# Reading a nanobody interface: variants against a YCII-related protein

The target is a YCII-related domain-containing protein, or one domain of it: MKFLILIYGNPEGRELWNQLSEEQRRESMAGYTELESALSATGELLANESLDDPGLTKQVLVRDGKAVTTDGPFAEIKEQLAGFYLVECDTVERATEIVTQIPEAAFSIVEIRPVRDLSFLR

The starting binder is a nanobody (VHH) of 120 residues: QLQLVESGGGLVQAGGSMRLSCAASGTITGYIVGWHRQAPGKQRELVARILYDFTKYDDSVKGRFTISRDNTKNTVYLQMNSLKVEDTAVYYCAATKLGVAGSVPDPEYWGQGTQVTVSS

The target site combines helical residues, including L16, W17, L20, Y32, E104 and F107, with strand residues such as I7, S50, A82 and Y85. Loop residue N10 adjoins them, and L20 itself lies just off the end of its helix, in a loop. Numbering is sequential along each chain and follows no antibody scheme.

Every structure here is computed, and every effect on binding is a model's judgment of the interface, not a measurement. Each variant is made from the working design, the best so far, and compared with it. At first that is the starting nanobody, which the model cannot place on the target with confidence.

## 1. P105Y

What happens when a rigid proline in the binder's CDR3 becomes a tyrosine? P105Y is a poorer predicted binder. Neither version has a reliable pose, so contacts cannot tell us why, and P105 stays.

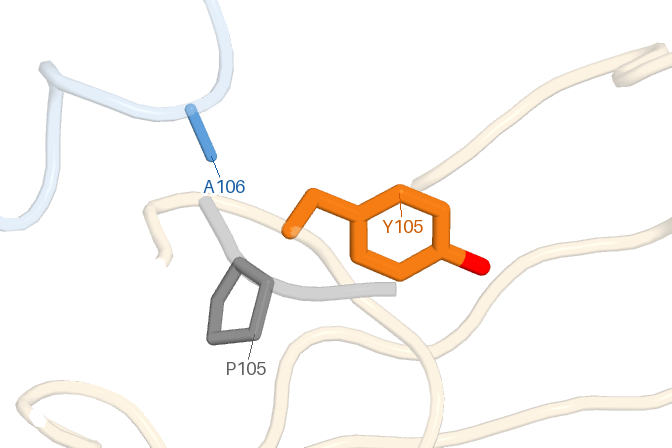
P105Y near target A106, with the old binder laid onto the new pose, the old side chain in gray, the new one in orange and the target in blue. Each close-up shows one of several predicted models, with close polar atoms joined by dashes; some don't hold up in repeat predictions, and the text doesn't count them.

## 2. Y52T and F54H

Suppose two aromatic residues in CDR2 become smaller and more polar: what follows? Y52T with F54H is expected to hurt binding. The placement is uncertain before and after, and the cost cannot be assigned to either replacement alone. Both are set aside.

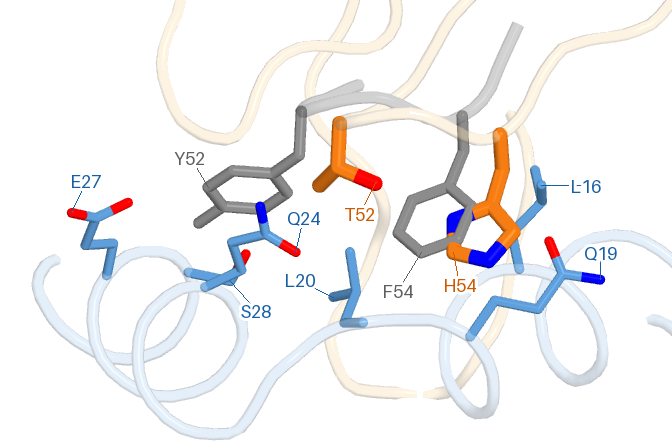
Y52T and F54H with target L16, Q19, L20, Q24, E27 and S28.

## 3. V104T and P107M

How does CDR3 respond to a hydroxyl at one position and a flexible chain in place of proline at another? V104T with P107M leaves predicted affinity about the same. There is still no trustworthy interface to inspect, and neither replacement is kept.

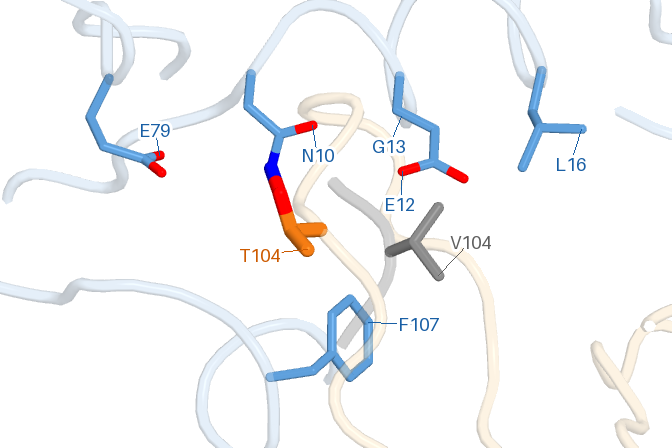
V104T with target N10, E12, G13, L16, E79 and F107.

## 4. V104F

What about an aromatic ring at binder position 104? V104F is computed to be roughly neutral. The added hydrophobic surface does not settle the nanobody into a pose, and the starting sequence remains the working design.

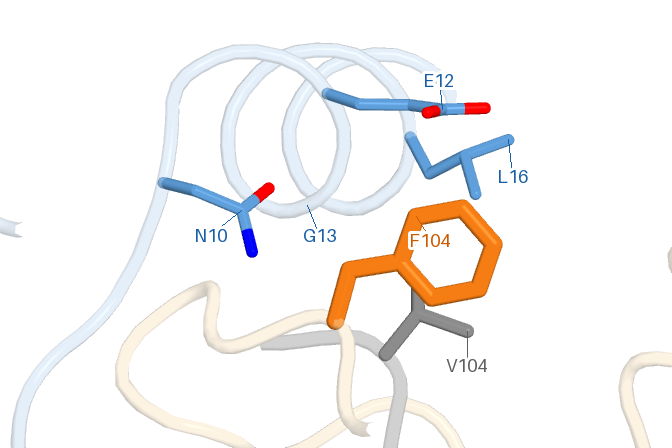
V104F with target N10, E12, G13 and L16.

## 5. A101F

And if the same ring replaces an alanine earlier in CDR3? A101F is a better predicted binder and becomes the working design.

A credible pose now appears. Binder F101 nestles against target I7, S50, A82, G83 and Y85 on the strands and Y32 and E104 on the helices, while its backbone hydrogen-bonds to target E104. The likely reading is that the phenyl ring fills a largely nonpolar pocket that a methyl group cannot, anchoring the loop.

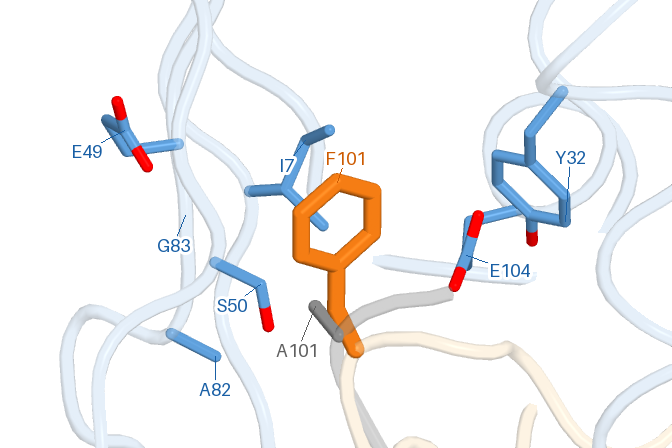
A101F with target I7, Y32, S50, A82, G83 and E104.

## 6. T29R

What does a positive charge in CDR1 do? T29R makes little difference to predicted binding and is not kept. Binder T29 has no consistent contact with the target, whereas R29 lies against target E27 and forms a salt bridge with it. An ion pair may only just repay the cost of shedding water and ordering a long side chain.

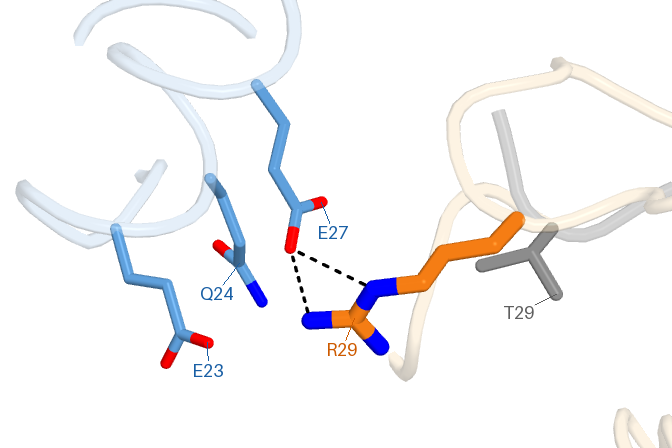
T29R with target E23, Q24 and E27.

## 7. G102W

What if a CDR3 glycine takes on the largest side chain of all? G102W is disfavored by the calculation, so glycine stays.

Both residues make a backbone-to-backbone hydrogen bond with target N10. Tryptophan also touches target G13, R14, W17, D52, D53 and P54. More contact need not mean a better fit: the rigid indole may be awkward to accommodate right beside the anchor.

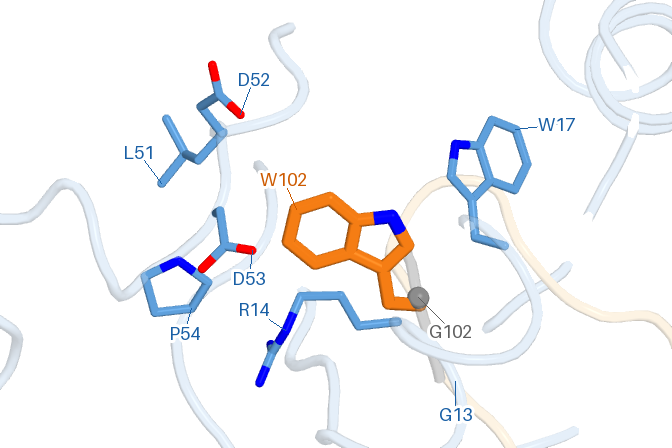
G102W with target G13, R14, W17, D52, D53 and P54.

## 8. Y52E

How does an acid fare in place of the CDR2 tyrosine? Predicted affinity is lower with Y52E, and the working design is unchanged. Binder Y52 rests on target L20 and Q24, but with glutamate the pose becomes unreliable. A carboxylate is plausibly a poor substitute for a ring lying against leucine, and nearby target E27 might repel it.

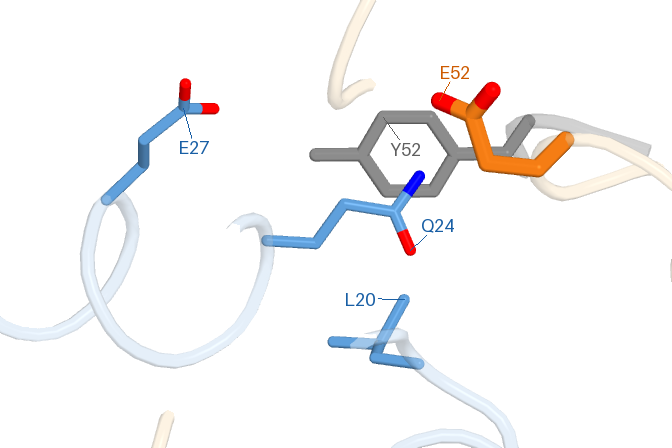
Y52E with target L20, Q24 and E27.

## 9. F54G

What comes of removing the side chain at CDR2 position 54? F54G is computed to be unfavorable and is dropped. Binder F54 leans on target Q19, and without it the model no longer places the nanobody confidently. Lost packing, a looser loop or both could be responsible.

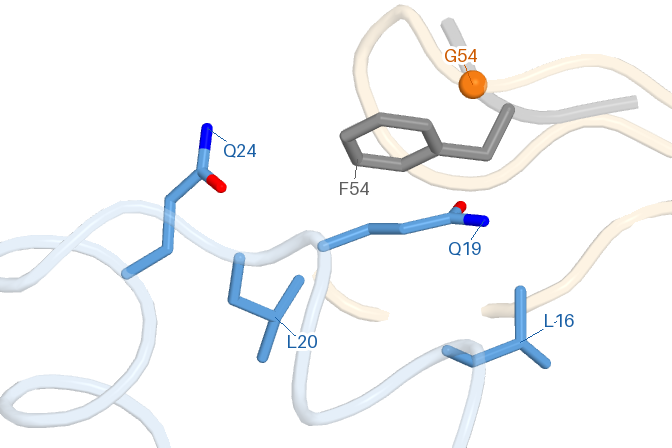
F54G with target L16, Q19, L20 and Q24.

## 10. G102M

Back in CDR3, how does methionine compare with glycine? G102M is about as good a predicted binder, and glycine is retained. The main-chain hydrogen bond to target N10 persists, and methionine adds packing against target R14 and W17. Its flexible chain may adapt where tryptophan cannot, though the extra contact brings no evident gain.

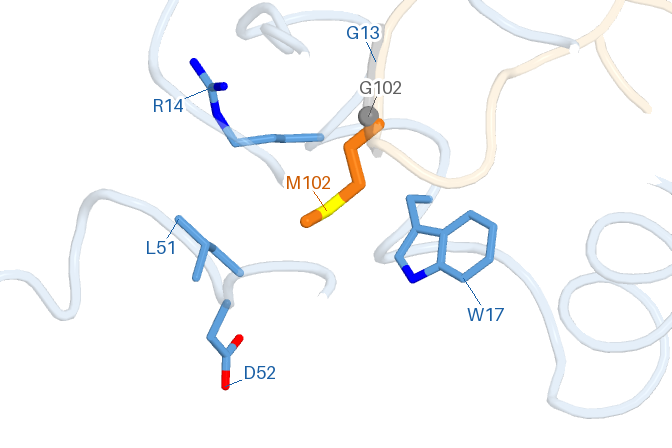
G102M with target G13, R14, W17, L51 and D52.

## 11. F54I and E108Y

What do you expect from an isoleucine in CDR2 together with a tyrosine in CDR3? F54I with E108Y is favored by the calculation, and both enter the working design.

Each position keeps its partner: binder I54 meets target Q19, and binder Y108 meets target F107. Elsewhere, binder Y31, L98 and V104 gain contacts with target F107, L20 and G13, respectively. A ring may suit target F107 better than a carboxylate does, and isoleucine supplies bulk that glycine lacks, but neither replacement can be credited alone.

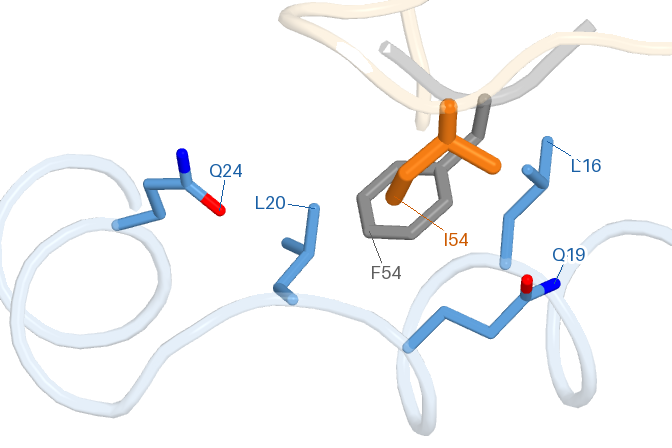
F54I with target L16, Q19, L20 and Q24.

## 12. P105G

What happens when CDR3 trades a constrained proline for a flexible glycine? Predicted affinity is higher with P105G, which is carried forward.

Binder P105 sits against target F107, which G105 only grazes. Binder Y31 also loses its contact with that ring, and binder S103 loses a hydrogen bond to target E104. These losses do not explain the gain. Perhaps glycine lets the loop relax in a way that neither proline nor tyrosine allows.

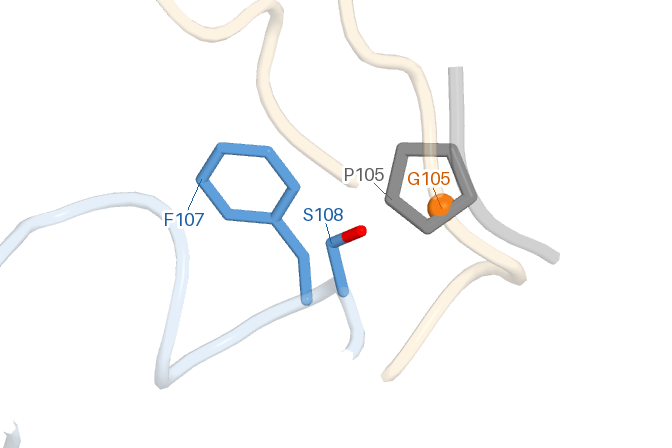
P105G with target F107 and S108.

## 13. V104P

Now put a proline one position earlier in the loop: which way does it go? V104P is a far poorer predicted binder and is rejected.

Position 104 keeps its backbone hydrogen bond to target N10, but its packing shifts from target G13 to F107 and S108. Binder G102 loses its own hydrogen bond to N10, and binder R49 no longer packs against target E12. Proline's restricted backbone probably distorts the stretch beside the anchor.

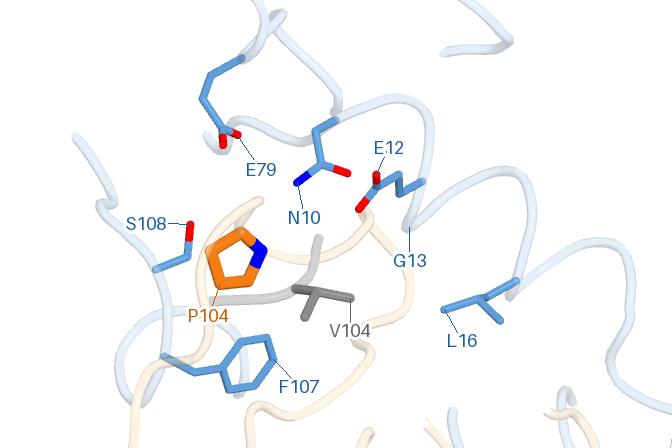
V104P with target N10, E12, G13, F107 and S108.

## 14. F101A

With the other replacements in place, what does returning binder position 101 to alanine do? F101A is expected to hurt binding greatly, so phenylalanine stays.

The backbone hydrogen bond to target E104 survives, but of the whole pocket, alanine packs only against A82. Binder R49 and Y108 lose packing with target E12 and A106, respectively. New hydrogen bonds, from binder Y52 to target E27 and between the backbones of binder G105 and target F107, do not compensate. This supports the idea that filling the pocket is central.

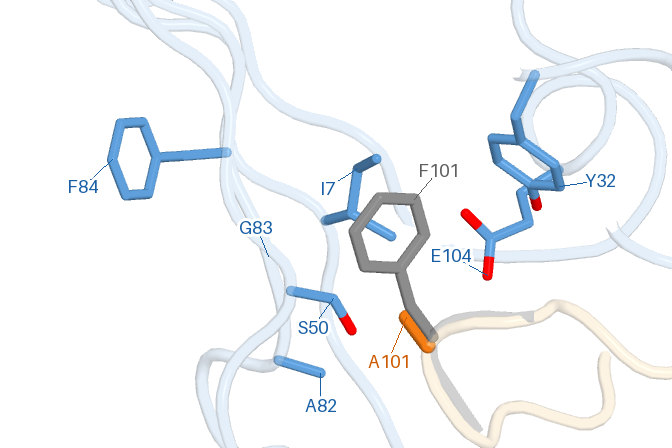
F101A with target I7, Y32, S50, A82, G83 and E104.

## 15. G102N and Y108T

How does CDR3 take to two modest polar side chains? G102N with Y108T is computed to be about neutral, and neither is adopted.

Binder N102 preserves the backbone bond to target N10 and reaches R14 and W17. Binder T108 holds on to target F107 but lets go of A106. Binder L51 gains contact with target L16, while binder R49 loses its packing against target E12. The replacements may each be harmless, or their effects may cancel.

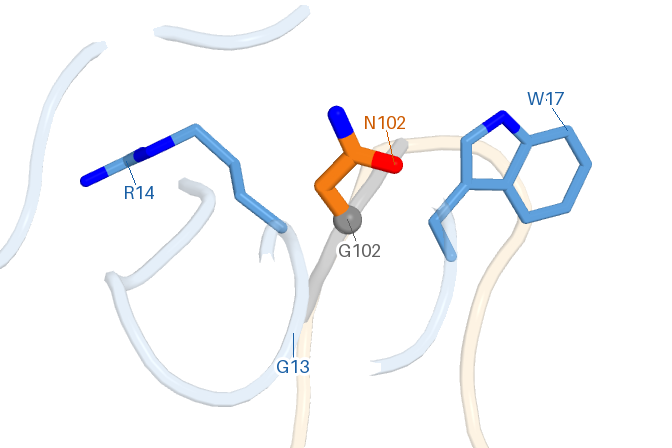
G102N with target G13, R14 and W17.

## 16. V104Y

What does tyrosine do at CDR3 position 104? Predicted affinity is essentially unchanged with V104Y, so valine remains.

The backbone bond to target N10 holds, and the side chain lies against target E12 and L16 instead of G13. Binder R49 again loses its packing against E12, which suggests that this loss alone does not account for the large penalties of V104P and F101A.

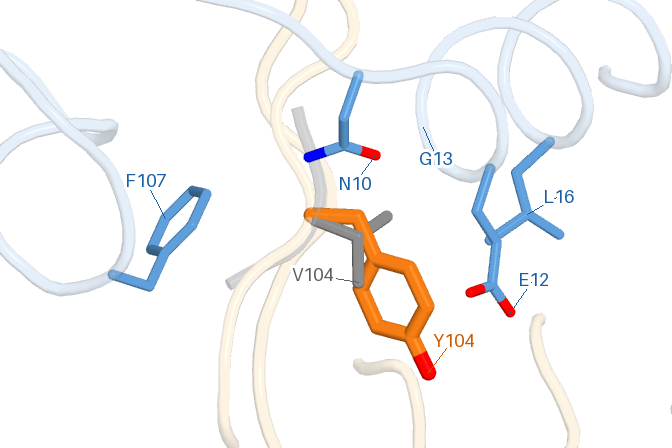
V104Y with target N10, E12, G13, L16 and F107.

## What this target wants

The best design overall is variant 12, carrying F54I, A101F, P105G and E108Y. It is a far better predicted binder than the start, although its modelled interface is only moderately confident.

Its sequence is: QLQLVESGGGLVQAGGSMRLSCAASGTITGYIVGWHRQAPGKQRELVARILYDITKYDDSVKGRFTISRDNTKNTVYLQMNSLKVEDTAVYYCAATKLGVFGSVGDPYYWGQGTQVTVSS

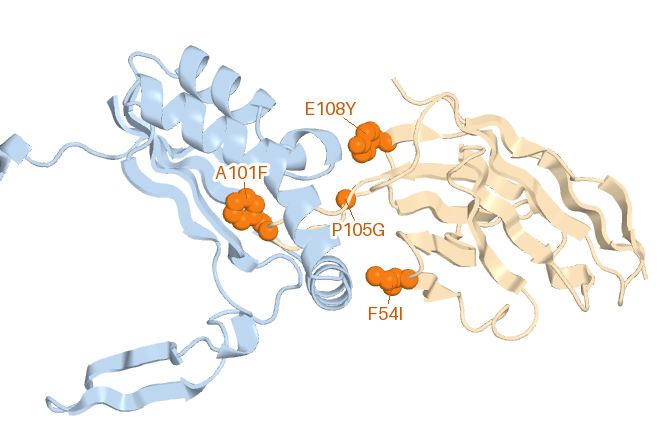
The whole final complex, with the target in pale blue, the binder in pale orange and the side chains that differ from the start as orange spheres.

Above all, the predictions favor a large hydrophobic side chain at binder position 101, here phenylalanine, in the pocket lined by target I7, Y32, A82 and Y85. Binder L98 and V100, never varied, extend the nonpolar contact across target L16, W17, M29 and Y32.

Beyond the anchor, the calculations favor a loop whose backbone can hydrogen-bond to target N10 from binder positions 102 and 104. Glycine suffices at 102, where methionine is also tolerated. Valine and tyrosine do about equally well at 104, and glycine is preferred at 105.

On the flanks, the favored design sets aromatic Y52 against target L20 and Q24, hydrophobic I54 against target Q19, and Y108 against target A106 and F107. The separate worth of I54 and Y108 is unresolved.

The predictions argue against alanine at binder position 101 and proline at 104 most strongly, and also against tryptophan at 102, tyrosine at 105, glutamate at 52 and glycine at 54. They reward a filled pocket and a well-fitted loop more than added contacts around the edges.